The target is the copper homeostasis protein CutC from Salegentibacter.

Target sequence: MSYLKEACVESLEQAIIAEKNGANRIELCANLELDGLTPSRELIGLVKSQLQIPVHVMIRPRGGDFNYNSAEIEQMASDITFCKEIGVEGVVLGMLANDKTIAVESVEKLAIIAKPMKCIFHKAIDETRNILESVKCLRETGLISGILTSGGESTAIKGLSQLKNILLEAGDMQVICAGKITDGNIEELHQKIGAKAYHGKRIVPGLEK

Starting minibinder: DEDADEEFERMEAEMEEILRRRGVDPEEARLFMRLFREAMRRYREEGASKEHREKVRRFFRIFLIIYQ

In silico complex, binder last:
Amino acid sequence: MSYLKEACVESLEQAIIAEKNGANRIELCANLELDGLTPSRELIGLVKSQLQIPVHVMIRPRGGDFNYNSAEIEQMASDITFCKEIGVEGVVLGMLANDKTIAVESVEKLAIIAKPMKCIFHKAIDETRNILESVKCLRETGLISGILTSGGESTAIKGLSQLKNILLEAGDMQVICAGKITDGNIEELHQKIGAKAYHGKRIVPGLEK
Amino acid sequence: DEDADEEFERMEAEMEEILRRRGVDPEEARLFMRLFREAMRRYREEGASKEHREKVRRFFRIFLIIYQ
């Protein structure tokens, strides 16, 4: 019958609006102009203190590529540990090797630290050399709860075929479809995609224009 | 006697001291205190329920995790 609406937000005000207007979960970020970085610890705590719906937190220390050095991985681990102490329901991460394959060792390390929170691999998967092989790789770890993807394209509409293939490959992982999904187009997109979760900055009314 | 109002006033004072001692940005400090006081006000004015007490206590626990 229904699907999950995940609103991507970067402030306490936006998080409150998203919950009020029907979001089932939020993904909390900073710096959405850079596609989302780790929010401040203060914002994470404030949002968790004020919302009743599940909160997932972006774990991404910088813009640019997803090939992180050891110091950056340790920063991410520290932020994940903080999220766990706060009681956040999930963390969102993505690490690639230089050859645009999944950085499996780093992913497994941080996903283990994240337990028992859900661990979501974000849109970095859309930049991998072979998306379906990457989905299989993540599924085979047994550690990833879901993936956030636009099917390798700029919009979910353009990525329709690949999104359907990803759904078939994902197994028990939640496929969270992204790519210009709004409160105005989600019903049509759902009829075409049939996923259980959708993600957008404007996925419910009242959010960022 | 463990009056919840007395407990919450001790929490409020502790929060103010922690924010001051750690040099938290004044605007951020005011936001934290405003939200805590709102939770206290709801407890006092909207029925003094177990739910409202737990919201005040939860906010305080989160605050301590951020600043400890």

All structures and outcomes here are predicted by computer, and none has been checked by experiment.

We begin with D3A, L35G, R53A and R58K, which give about as good a predicted binder as the starting design, our reference. Binder positions 3 and 53 make no lasting contact with the target. Gly35 gives up most of leucine's contact with target Gln50, while Lys58 keeps arginine's hydrogen bond to the backbone of target Lys48, close to that residue's positive charge. New contacts from binder Leu31 to target Leu46 and from binder Lys55 to target Gln52 may offset any cost. We keep none of these substitutions.

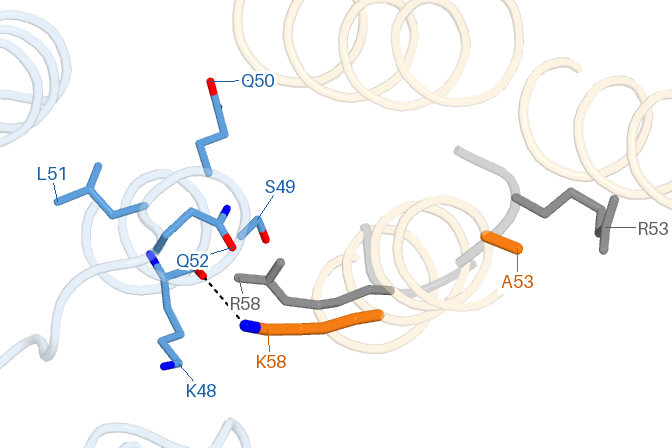
R58K and R53A are shown with target Lys48 through Gln52, old side chains in gray, new ones in orange and target residues in blue. In every panel, a dashed line is a polar contact in that particular model; the text counts only contacts that most of the models share.

Next come E28K, R58Y, F59Y and I62M, making a far poorer predicted binder. On the binder's third helix, Tyr58 loses the backbone hydrogen bond, Tyr59 only grazes the target, and Met62 lets go of target Lys48 and Ser49. Lys28 removes a charge conflict with target Glu42, but those losses seem to outweigh any benefit.

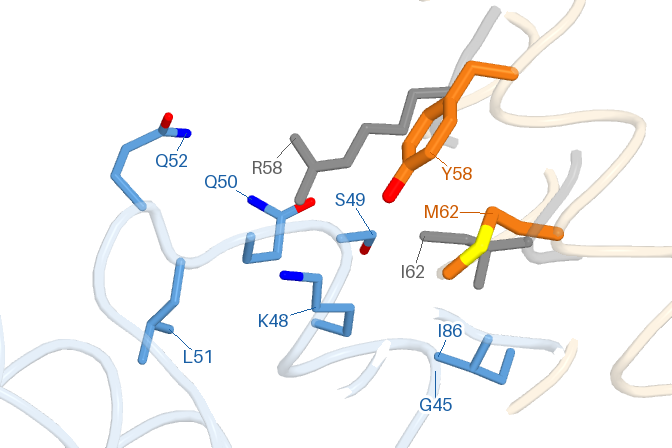
I62M and R58Y appear with target Gly45, Lys48, Ser49 and Ile86.

The variant with L31F, L35F, F59Y and Y67F is a much poorer predicted binder. It cannot be placed reliably on CutC. The original leucines, on the binder's second helix, lie by target Leu46 and Gln50, where two extra rings might be hard to fit.

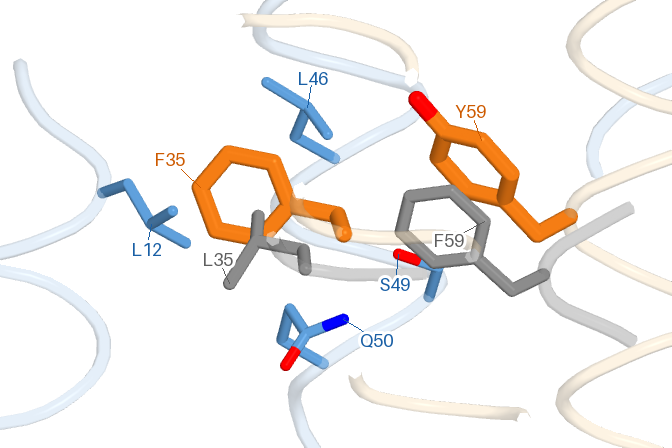
L35F and F59Y are shown with target Leu46, Ser49 and Gln50.

A13R, L35G, R58K and F59H give a comparable predicted binder, and the reference stays. Binder Arg13 makes no steady contact, Gly35 nearly loses target Gln50, and Lys58 lacks the backbone hydrogen bond. His59 rests on target Ser49 as phenylalanine did. Binder Leu31 perhaps compensates by engaging target Leu12, Leu46 and Gln50.

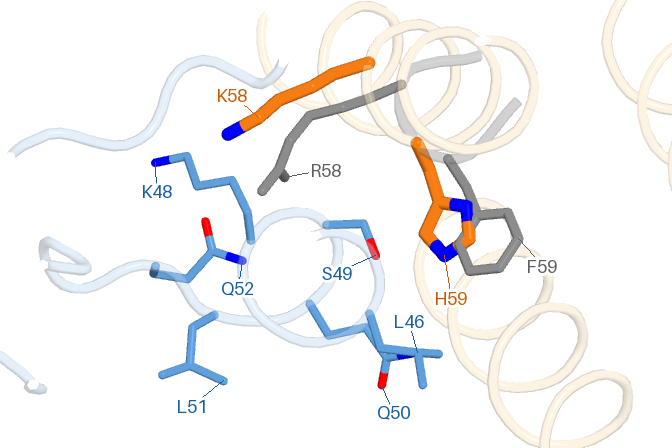
R58K and F59H appear with target Lys48, Ser49 and Gln50.

Combining L31Q, F32Y, R58L and I66M yields a far poorer predicted binder. Gln31 remains marginal, Tyr32 loses target Glu42, and Met66 trades target Gly45 for Phe82. Leucine's side chain cannot donate a hydrogen bond, so position 58 loses its link to the target backbone, probably part of the cost.

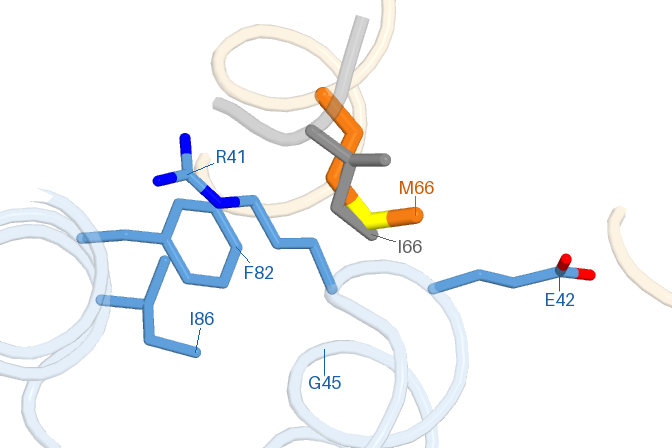
I66M is shown with target Glu42, Gly45 and Phe82.

With L31W and Y67D, we get a far poorer predicted binder, whose position on the target is uncertain. Binder Leu31 and Tyr67 only brush target Leu46 and Glu42, respectively, yet tryptophan could crowd the former and aspartate could repel the latter.

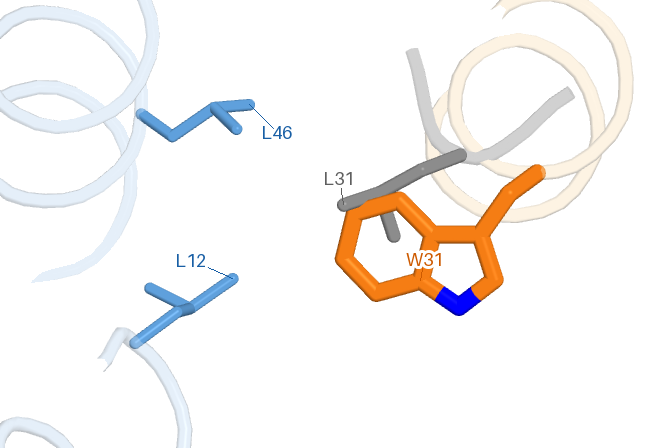
L31W is laid onto the earlier design's pose, with target Leu12 and Leu46.

Now take F32R, R58Q, I65Y and I66S. This is a much poorer predicted binder, with no dependable bound arrangement. In the reference, Phe32 rests against target Glu42 and Leu46, and Ile66 against target Glu42 and Gly45. Making both binder residues polar plausibly removes useful hydrophobic surface, though we cannot separate the four substitutions.

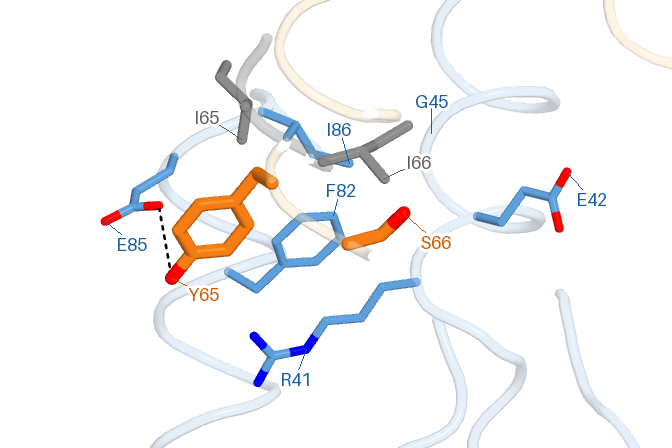
I66S and I65Y appear with target Glu42, Phe82, Glu85 and Ile86.

E28D, F32L, R58A and I65V make a far poorer predicted binder, again without a reliable placement. Each shortens a contacting side chain. Alanine cannot replace arginine's hydrogen bond, and valine may fall short of target Phe82, Glu85 and Ile86, which binder Ile65 covers.

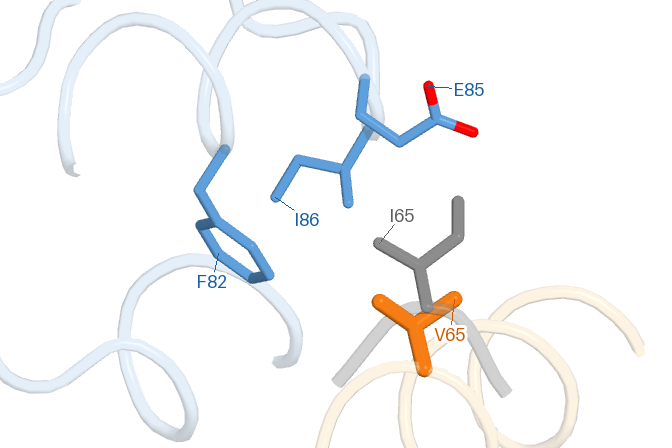
I65V is shown with target Phe82, Glu85 and Ile86.

The pair F32M and R58K gives a much poorer predicted binder. The contacts hardly explain it: Met32 still meets target Glu42 and Leu46, and Lys58 keeps the hydrogen bond, albeit near a like charge. Since two earlier variants tolerated R58K, we may suspect the lost aromatic ring.

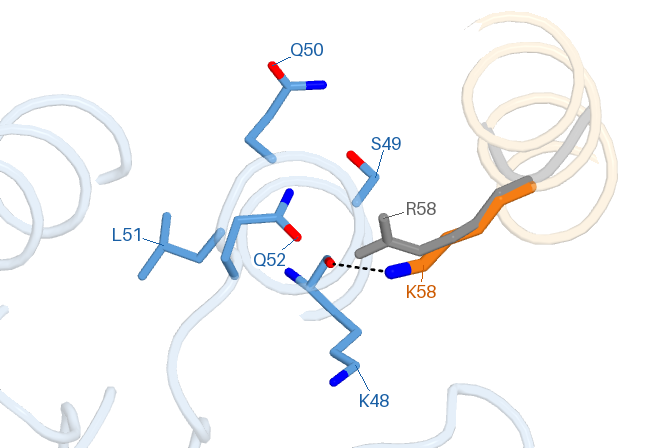
R58K appears with target Lys48 through Gln52.

With F32W, K55R, R58K and F59H, we have a better predicted binder. Trp32 sits on target Leu46, now joined by binder Leu31, and Arg55 reaches target Gln52. Lys58 hydrogen bonds to the backbones of target Lys48 and Leu51, and His59 to target Ser49 and Gln50. These polar groups seem to suit the place where the target helix gives way to a loop, outweighing some lost packing at binder Ile65 and Ile66. No substitution can take sole credit, and all four enter the new reference.

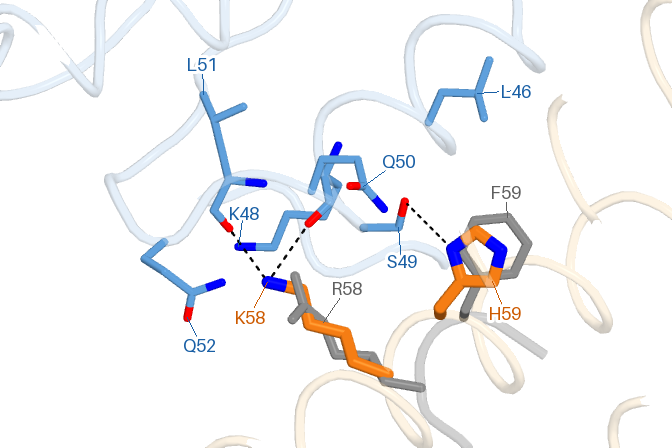
R58K and F59H are shown with target Lys48, Ser49, Gln50 and Leu51.

Adding L35E and I62V produces a far poorer predicted binder, with no trustworthy fit to the target. Binder Ile62 lies over target Gly45, Lys48 and Ser49. Because glycine has no side chain, the shorter valine may leave a gap there, while Glu35 brings a charge to where leucine met target Gln50.

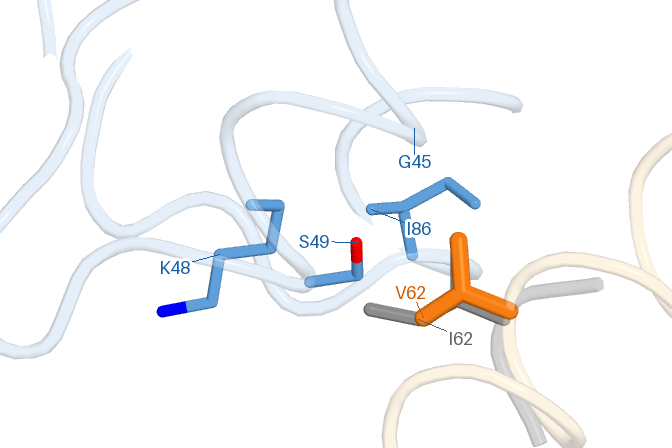
I62V appears with target Gly45, Lys48, Ser49 and Ile86.

The variant carrying E28M, L35E, K58V and I66M is a much poorer predicted binder. Binder Met28, Glu35 and Met66 all touch the target, but Val58 has no lasting contact. Losing both of lysine's hydrogen bonds is a likely contributor.

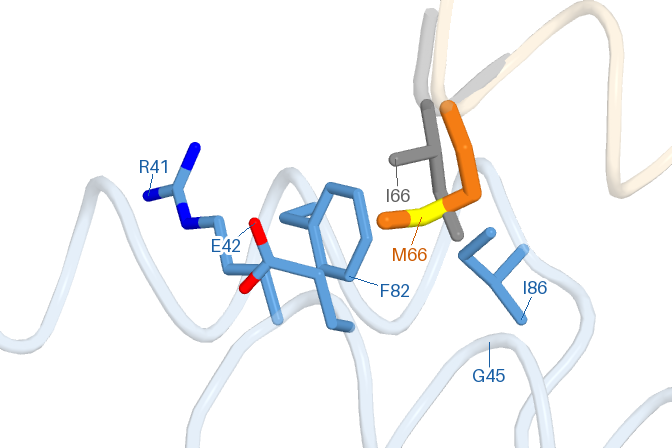
I66M is shown with target Arg41, Glu42 and Phe82.

W32L with K58W gives a far poorer predicted binder, whose placement is unresolved. Leucine offers target Leu46 less surface, and a rigid tryptophan probably cannot reach the target backbone as flexible lysine does.

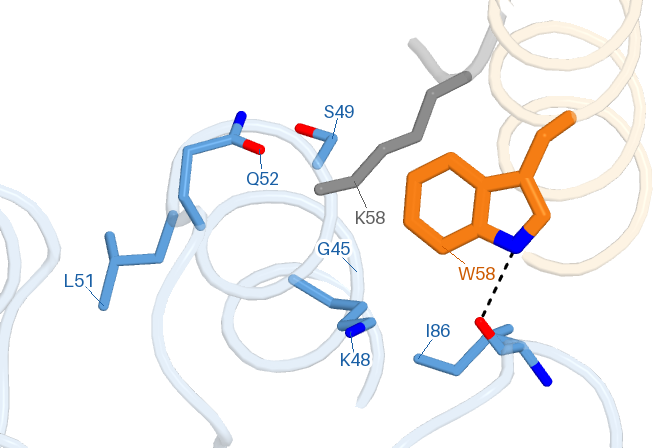
K58W appears with target Lys48, Ser49 and Leu51.

Consider W32Q and H59N, which make a much poorer predicted binder. Gln32 only skims target Leu46, and Asn59 loses the hydrogen bonds to target Ser49 and Gln50, suggesting that polarity alone is insufficient at 59. Binder positions 28, 31 and 55 also lose packing, although 62, 65 and 66 gain some.

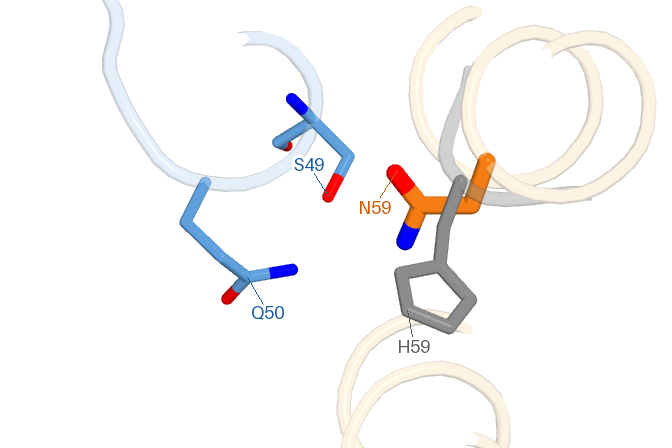
H59N is shown with target Ser49 and Gln50.

From L31R, R55L, I62F and I66L we get a far poorer predicted binder. Arg31 trades target Leu46 for a salt bridge with target Glu42, Leu55 nearly loses target Gln52, Phe62 leaves target Gly45, and Leu66 shifts toward target Arg41. The charge pair apparently cannot make up for the altered packing.

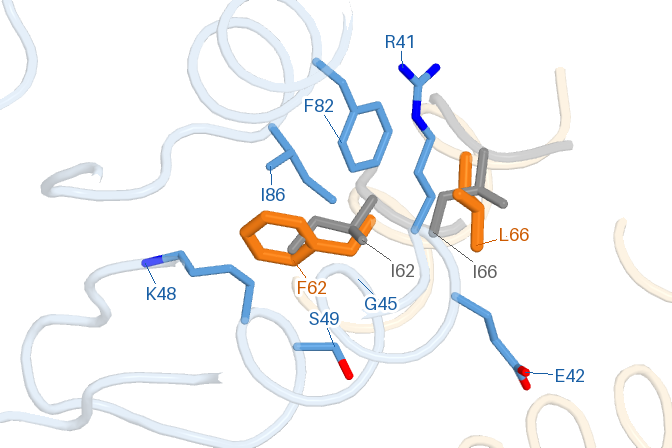
I62F and I66L appear with target Arg41, Gly45, Phe82 and Ile86.

E28L and M33L give a better predicted binder. Leu28 keeps contact with target Glu42 without setting one negative charge beside another, and binder Ile66 regains that same residue. Position 33 has no steady contact before or after, so relief of repulsion is the likelier explanation, though it is not isolated. Both substitutions join the reference.

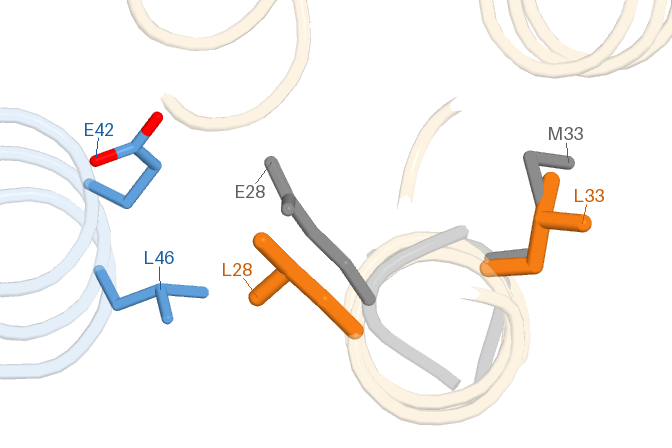
E28L and M33L are shown with target Glu42 and Leu46.

L28N, L31N, K58T and I65Q make a much poorer predicted binder. Asn31 leaves target Leu46 for Leu12, Thr58 loses both backbone hydrogen bonds, and Gln65 loses target Glu85. New hydrogen bonds from binder Asn28 and Tyr67 to target Glu42 appear too little to compensate.

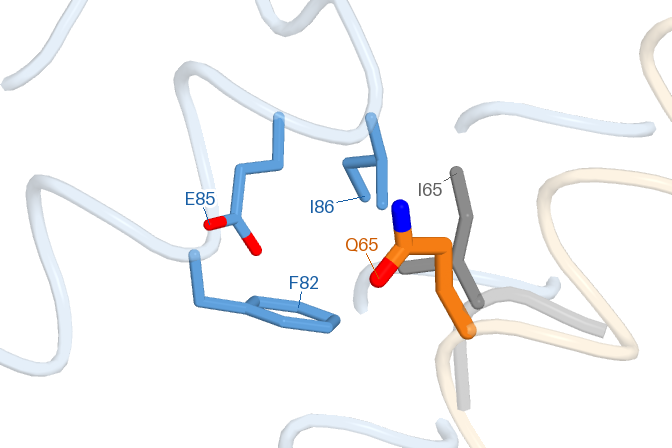
I65Q appears with target Phe82, Glu85 and Ile86.

The best design therefore carries E28L, F32W, M33L, K55R, R58K and F59H, and is a far better predicted binder than the start.

Final sequence: DEDADEEFERMEAEMEEILRRRGVDPELARLWLRLFREAMRRYREEGASKEHRERVRKHFRIFLIIYQ

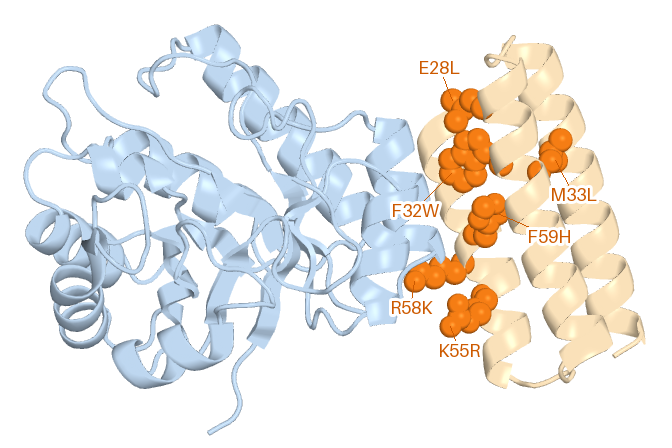
The final complex has the target in pale blue and the binder in pale orange, with side chains that differ from the start as orange spheres.

So what does CutC want? On the binder's second helix, the predictions favor an uncharged Leu28 beside target Glu42, with Leu31 and an aromatic residue at 32 over target Leu46. Binder Leu35 meets target Gln50, though glycine is tolerated there in combination.

On the third helix, they favor a long hydrogen bond donor at 58 for the backbone of target Lys48 and Leu51, histidine at 59 for target Ser49, and arginine at 55 against target Gln52. Isoleucines at 62, 65 and 66 cover the patch around target Gly45, Phe82 and Ile86. Although the substitutions always come in groups, the predictions argue against replacing those isoleucines or Leu31, removing the ring at 32, putting a short or hydrophobic residue at 58, or facing target Glu42 with another acid.